Engineer: The target is Activator of Hsp90 ATPase homologue 1/2-like C-terminal domain-containing protein, from Promicromonospora.

Target sequence: MNAKDYDLQVERDIDGAAGNVFDAFLAVYDEPLPDWVLHSERDLRVGGVWDITFRPPGADAFQEHRVFTAIDRPHRLEYSAAIHEAGGRTYETAVVLLITEAGDRSQAQLTQSGFPDEQTRDEFAAAWPDVLDLIPARITQ

Starting nanobody, numbered sequentially: QVQLQESGGGLVQPGGSLRLSCAASGSISSFLVMGWYRQPPGKQREWVATITSKGKIAYADSVKGRFAISRDNAKNTVYLQMNDLKPEDTAVYYCNAFGRNVQSWGQGTQVTVSS

Predicted starting complex, target first:
């Protein structure tokens, strides 16, 4: 018998070719770092690590440790994402990003699975659309 | 997409009080951290107060003991009660919501403390 898993799915239509959208997704925390990101570093290859430390002002820091599990540019990116919460709770999730082209636009579909509870899933589900909305600004020629 | 709308700003004399409100288009229980920032005239935006989804609260040193942040999940609203206002508190006040991996800003509301 399996305990309940909690999963999310979000979609966004984005102006741009799939390759540009793919690269921009990876760049959302690049230099200059957002003032709520203390560290972001990645090694883009299967088995490579993407480490990110978040710290909103007045709150404790928390980290994501991501390991790339599949890279099929420009259409598919997969990674595990281990969340290290400020209170010490740690859990592992899986992220799949799919990008499809329609004309000169793309659709990004993101799923993340394996959340430990519904509230944690809902918090990420509320955040992902705004993350994907950062992509257009990172599509710089 | 979360939209944040501040209200409650205005002109007040030194020593006075104001209560700012930040109404969210989505459920505020989904945000890890909500807070208030301010931008004084000619200065950079600075952090004022934070309340987490678990109810932990923090303040900038300059406002401790005078300002109180709170939230009402049923009304999807975060508040900033500002007491004993000083001319130095004059600024545009911005609501901010931080989800798990991104933040969102409101449009701002002007607070002016002047005799």
């Amino acid at each position: 018998m399996n305990a309940k898993d909690y999963d999310l799915q979000v979609e966004r239509d984005i102006d741009g070719a799939a390759g540009n959208v793919f690269d921009a997704f990876l760049a959302v925390y690049d230099e200059p770092l957002p003032d709520w990101v203390l560290h972001s570093e990645r090694d883009l290859r299967v088995g490579g690590v993407w480490d990110i430390t978040f710290r909103p002002p007045g709150a404790d820091a928390f980290q994501e440790h991501r390991v790339f599990t599949a890279i099929d540019r420009p259409h598919r990116l997969e990674y595990s994402a281990a969340i290290h919460e400020a209170g010490g709770r740690t859990y592992e999730t899986a992220v799949v990003l799919l990008i499809t082209e329609a004309g000169d636009r793309s659709q990004a579909q993101l799923t993340q699975s394996g959340f430990p509870d519904e509230q944690t899933r809902d918090e990420f589900a509320a955040a992902w659309p705004d993350v994907l909305d950062l992509i257009p600004a990172r599509i710089t020629q | 997409q979360v939209q944040l709308q501040e209200s409650g700003g205005g002109l007040v004399q030194p020593g006075g009080s104001l209560r700012l409100s930040c109404a969210a288009s989505g459920s505020i229980s989904s945000f890890l951290v909500m807070g208030w920032y301010r931008q004084p005239p000619g200065k950079q935006r600075e952090w004022v107060a934070t309340i987490t989804s678990k109810g932990k609260i923090a303040y900038a040193d300059s406002v401790k003991g005078r300002f109180a942040i709170s939230r009402d999940n049923a009304k999807n609203t975060v508040y900033l009660q500002m007491n004993d206002l000083k001319p130095e508190d004059t600024a545009v006040y911005y609501c901010n919501a931080f989800g798990r991996n991104v933040q969102s800003w409101g449009q701002g509301t002007q607070v002016t403390v002047s005799s």

Analyst: All structures and effects on binding here are model predictions, with no experiment behind them.

Engineer: What does F to W at position 98, in the binder's CDR3, do?

Analyst: It scores far below the starting design, our baseline. F98 nestles among the target's W36, F54, P56 and F62, whereas the tryptophan version has no reliable placement. The larger ring may not fit in this setting.

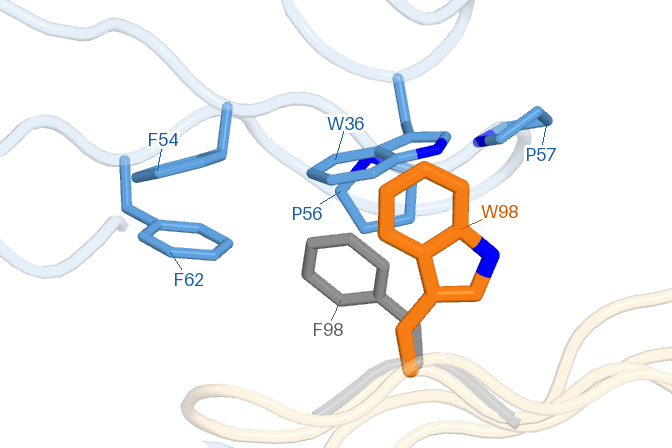
F to W at 98, overlaid on the earlier pose near target W36, F54 and F62, with the old side chain gray, the new orange and target residues blue. The close-ups each come from a single predicted structure, whose polar contacts are dashed; the discussion ignores those that don't recur across predictions.

Engineer: And V to W at position 33 with V to Y at 102?

Analyst: The pair is predicted to be very damaging. In CDR1, V33 rests against the target's P56 and A59, while CDR3's V102 touches target W36, A127, D130, V131 and L134. The complex becomes uncertain, possibly because one or both rings crowd spaces that suit valine.

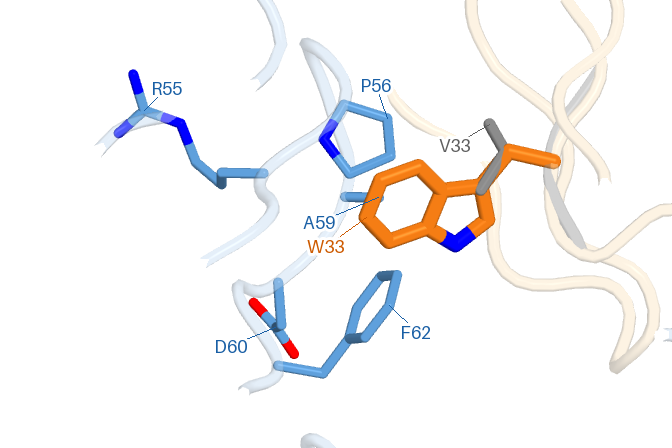
V to W at 33, overlaid on the earlier pose beside target P56 and A59.

Engineer: How about A to H at position 58 and V to A at 102?

Analyst: That candidate falls far below the baseline, with no dependable binding arrangement. The binder's A58, in CDR2, lies against the target's G58, where histidine may be too bulky. Alanine at 102 would offer less nonpolar surface. Either could be responsible.

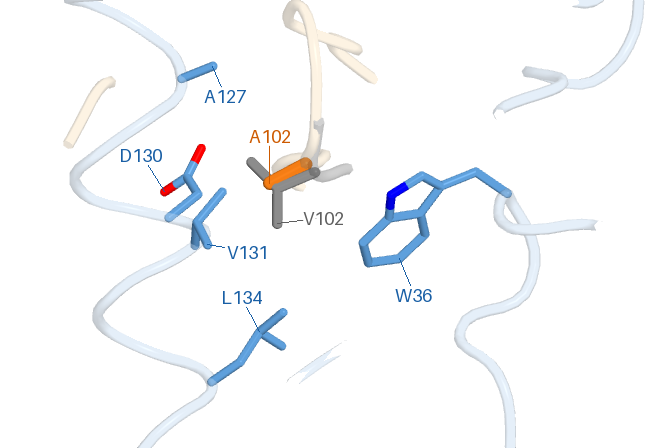
V to A at 102, with target W36, A127, V131 and L134.

Engineer: What about F to L at position 98 alone?

Analyst: It is expected to hurt badly. Leucine remains hydrophobic, yet the model cannot settle on a complex. I infer that the target's W36, F54 and F62 favor a flat aromatic partner over a branched one.

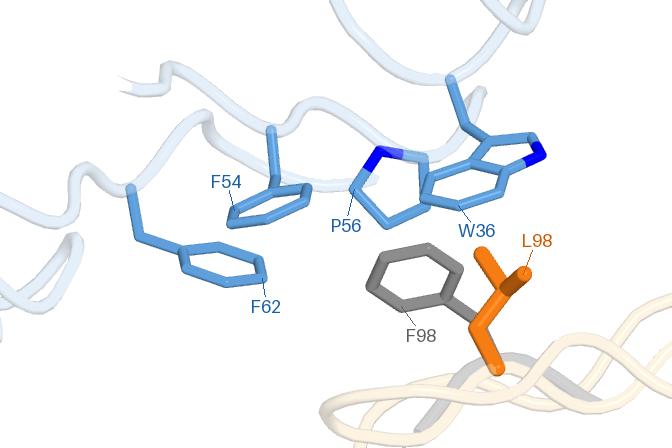
F to L at 98, overlaid on the earlier pose among target W36, F54, P56 and F62.

Engineer: Suppose we take S to R at position 30 and F to Y at 98.

Analyst: This scores above the baseline and replaces it. In CDR1, S30 only grazes the target's D122, E123 and A126, while the longer arginine lies against A126. Y98 keeps target W36 and P56, trading F54 and F62 for P57. Elsewhere, binder T50 loses touch with target G58, and binder N101 with target F54 and V131. The contacts don't clearly explain the gain, and neither replacement can claim it alone.

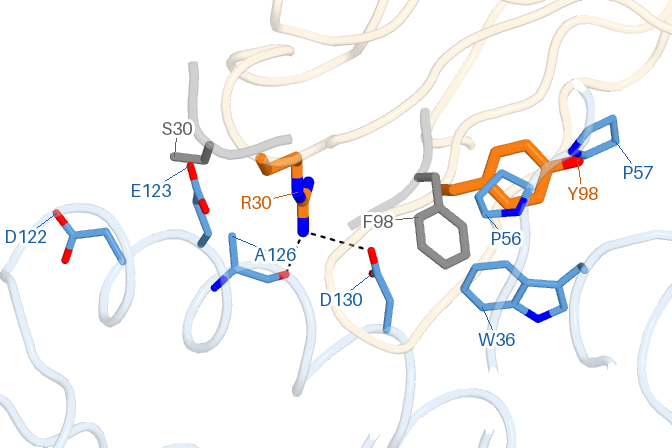
S to R at 30 and F to Y at 98, with target A126, W36, P56 and P57.

Engineer: From there, Y to W at position 98 and V to R at 102?

Analyst: Together they are predicted to be severely damaging, leaving no trustworthy complex. Y98 meets the target's W36, P56 and P57, and V102 its helix at A127, D130 and V131. Arginine might seem to suit D130, but it puts a long, charged chain on a partly nonpolar patch. Its effect can't be separated from tryptophan's.

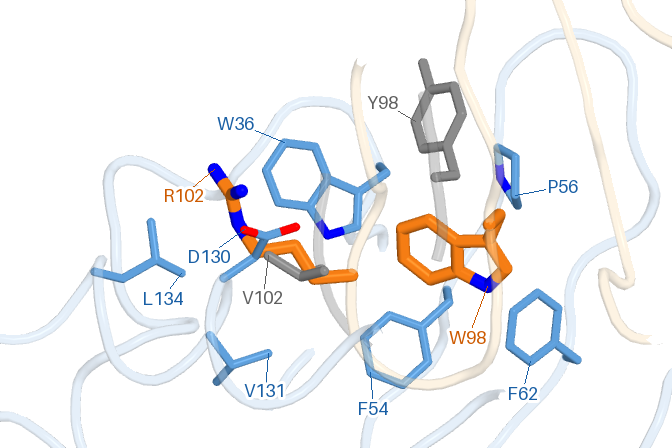
Y to W at 98 and V to R at 102, with target W36, F54, D130 and V131.

Engineer: What happens with N to G at position 101?

Analyst: It is predicted to be advantageous, so the baseline now carries R30, Y98 and G101. This CDR3 residue hydrogen-bonds to the target's Y29 through its own backbone, which glycine still does. Binder V33 gains contact with target A59, and binder T50 recovers target G58. Shedding the side chain may let the loop settle more comfortably.

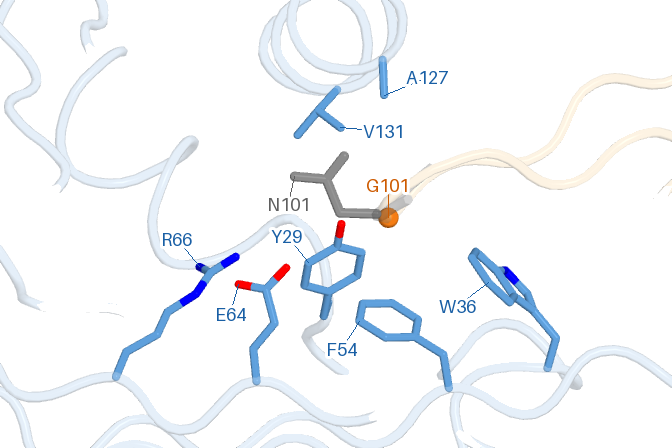
N to G at 101, with target Y29, F54 and V131.

Engineer: And R to E at position 30 plus Q to R at 103?

Analyst: They score far below the baseline, and the docking becomes unreliable. R30 hydrogen-bonds to the backbone of the target's A126, and CDR3's Q103 leans on target W36. Glutamate cannot donate that bond and brings negative charge toward an acidic helix, though arginine at 103 could also be at fault.

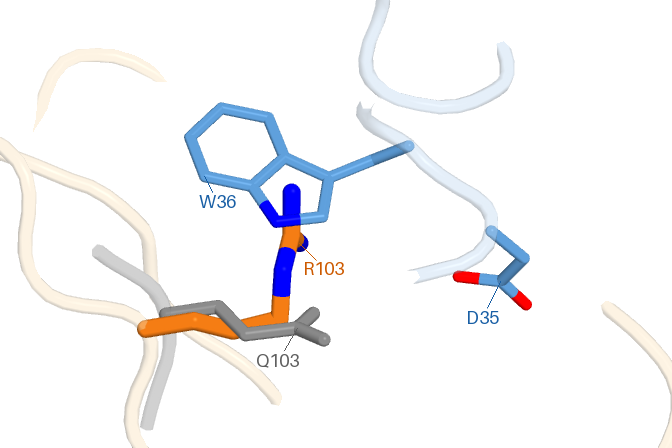
Q to R at 103, overlaid on the earlier pose beside target D35 and W36.

Engineer: How does Y to A at position 98 fare with V to E at 102?

Analyst: The combination is expected to hurt greatly, and no convincing complex emerges. Alanine removes the ring that meets the target's W36, P56 and P57. Glutamate puts an acid where valine touches target D130. Both lost packing and repulsion are plausible causes.

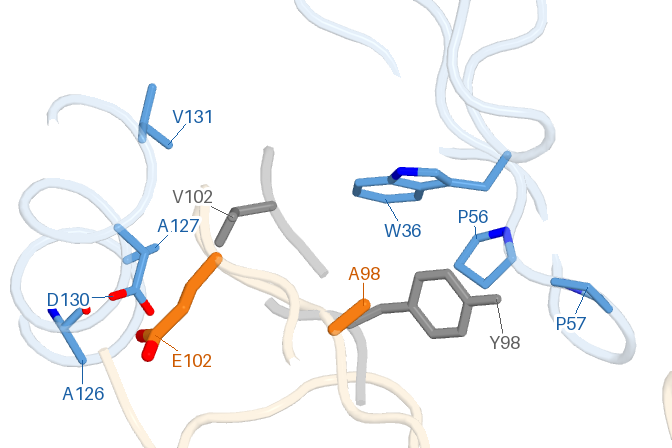
Y to A at 98 and V to E at 102, overlaid on the earlier pose near target W36, P57 and D130.

Engineer: What of Y to F at position 98 and G to D at 101?

Analyst: This candidate lands far below the baseline, without a credible placement. Phenylalanine fits the target's aromatic patch in the starting design, so I suspect aspartate more. It adds charge where glycine sits by target Y29, with nonpolar F54 and V131 nearby.

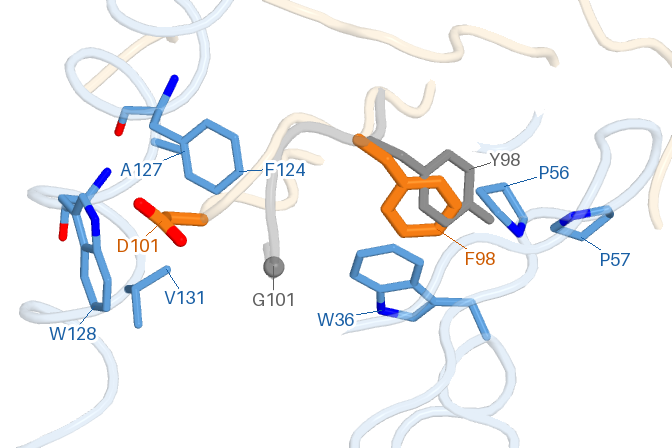
Y to F at 98 and G to D at 101, overlaid on the earlier pose near target W36, F124 and V131.

Engineer: Take R to I at position 100 with G to N at 101.

Analyst: That is predicted to be highly damaging, with the binder's position unresolved. R100, in CDR3, forms salt bridges with the target's E85 and E123 and lies along F124. Isoleucine cannot pair with acids. The previous baseline has N101 and still docks, which points to losing arginine as the main problem.

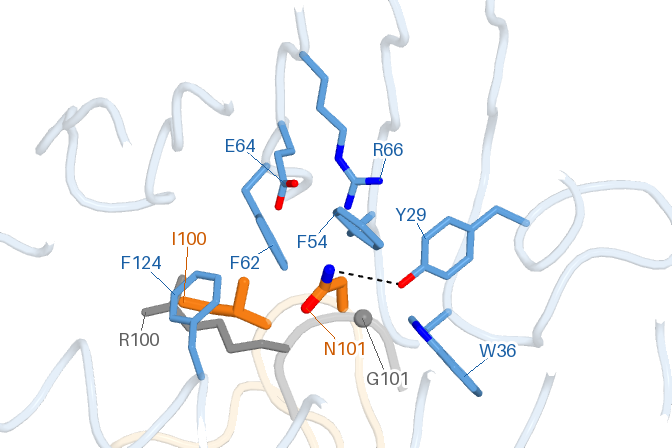
R to I at 100 and G to N at 101, with target Y29, F62 and F124.

Engineer: And R to A at position 100 by itself?

Analyst: It scores far below the baseline, again with no reliable complex. This isolates the arginine's importance. Alanine has neither the charge for target E85 and E123 nor the length to cover F124, and probably both matter.

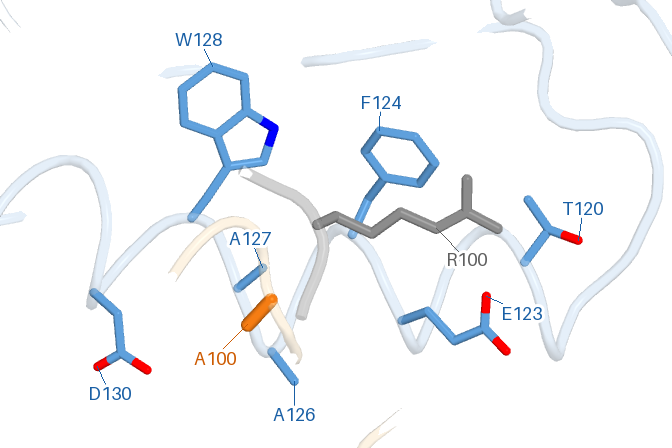
R to A at 100, overlaid on the earlier pose near target E123 and F124.

Engineer: What comes of L to R at position 32 and V to Y at 33?

Analyst: These CDR1 replacements are expected to hurt substantially. L32 touches the target's F62, and V33 its P56 and A59, but the variant's contacts can't be trusted. Adding charge and bulk may spoil a close nonpolar fit, though the blame can't be divided.

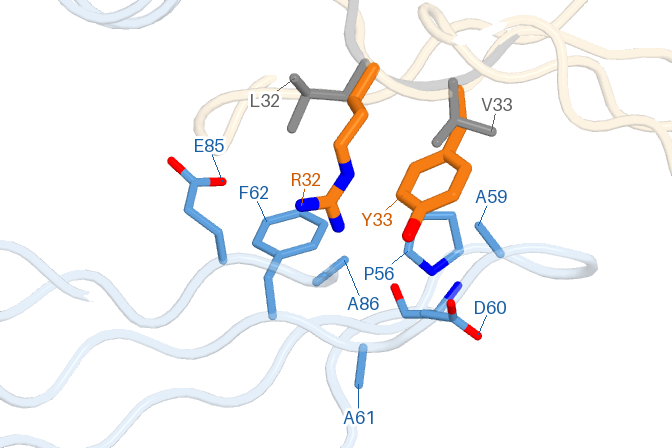
L to R at 32 and V to Y at 33, overlaid on the earlier pose near target P56, A59 and F62.

Engineer: How about R to N at position 30 with G to D at 101?

Analyst: The result scores far below the baseline, its arrangement uncertain. Asparagine may be too short to reach target A126 as arginine does. Aspartate by target Y29 is suspect again, although it never appears alone.

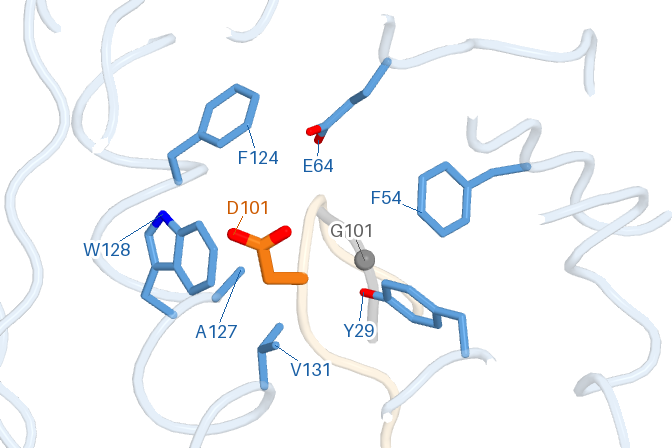
G to D at 101, overlaid on the earlier pose near target Y29, F54 and V131.

Engineer: And V to I at position 33 with G to N at 99?

Analyst: The pair is predicted to be strongly damaging, although it still docks. I33 keeps valine's contacts with target P56 and A59. In CDR3, G99 merely brushes target W36 and F62, while N99 hydrogen-bonds to the backbone of target E123. Binder R100 gains target A127, but binder L32 loses target F62. The loops may be displaced, though these shifts hardly explain so large a drop.

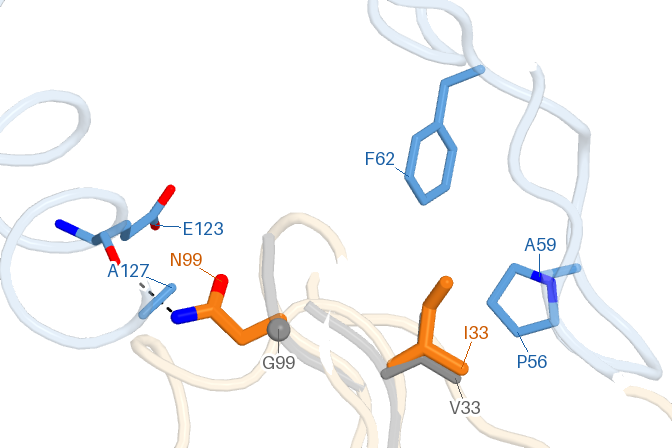
V to I at 33 and G to N at 99, with target P56, A59, F62 and E123.

Engineer: What about S to K at position 53 and Y to W at 98?

Analyst: This candidate scores above the baseline and takes its place. In CDR2, S53 has no lasting target contact, whereas lysine forms a salt bridge with target E123. W98 keeps target W36 and P56 and exchanges P57 for F54 and F62. Binder R30 gains a salt bridge to target D130, and binder Q103 a hydrogen bond to target W36.

Tryptophan fares badly on the starting design, which differs at 30, 53 and 101, so its fit seems to depend on context. Neither replacement gets sole credit.

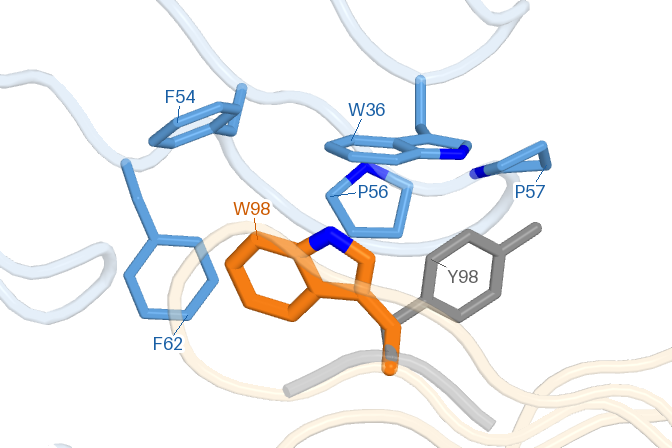
Y to W at 98, with target W36, F54, P56, P57 and F62.

Engineer: Which design is best overall?

Analyst: That one, carrying R30, K53, W98 and G101. It scores far above the start, with a confidently predicted interface.

Its sequence: QVQLQESGGGLVQPGGSLRLSCAASGSISRFLVMGWYRQPPGKQREWVATITKKGKIAYADSVKGRFAISRDNAKNTVYLQMNDLKPEDTAVYYCNAWGRGVQSWGQGTQVTVSS

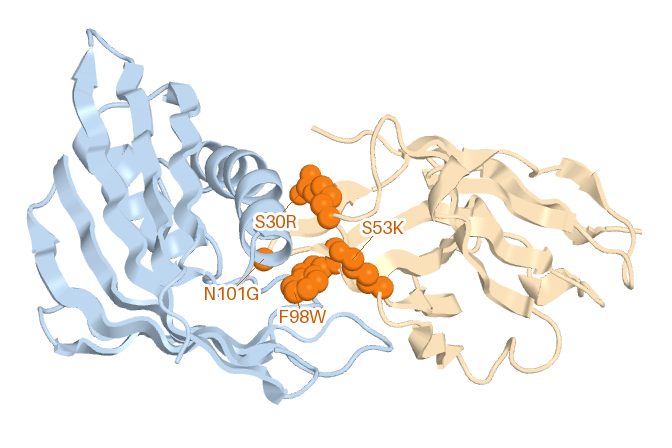
The whole final complex, target pale blue and binder pale orange, with side chains that differ from the start as orange spheres.

Engineer: What does this target want from a binder?

Analyst: The predictions favor an aromatic ring at binder position 98 against target W36 and P56, with the best size depending on the surrounding sequence. They favor positive side chains facing target acids: R100 at E85 and E123 has the clearest support, joined by R30 at D130, K53 at E123 and K56 at D60.

Glycine suits 101, whose backbone meets target Y29. The favored design also keeps G99 and modest nonpolar residues at 32, 33 and 102, while binder Y37, W47, T50 and A58 cradle the target loop at P57 and G58.

The predictions argue against removing R100 or the ring at 98. More tentatively, since the evidence comes from paired replacements, avoid acids at 30, 101 and 102, arginine at 32 or 102, and large rings at 33 or 102.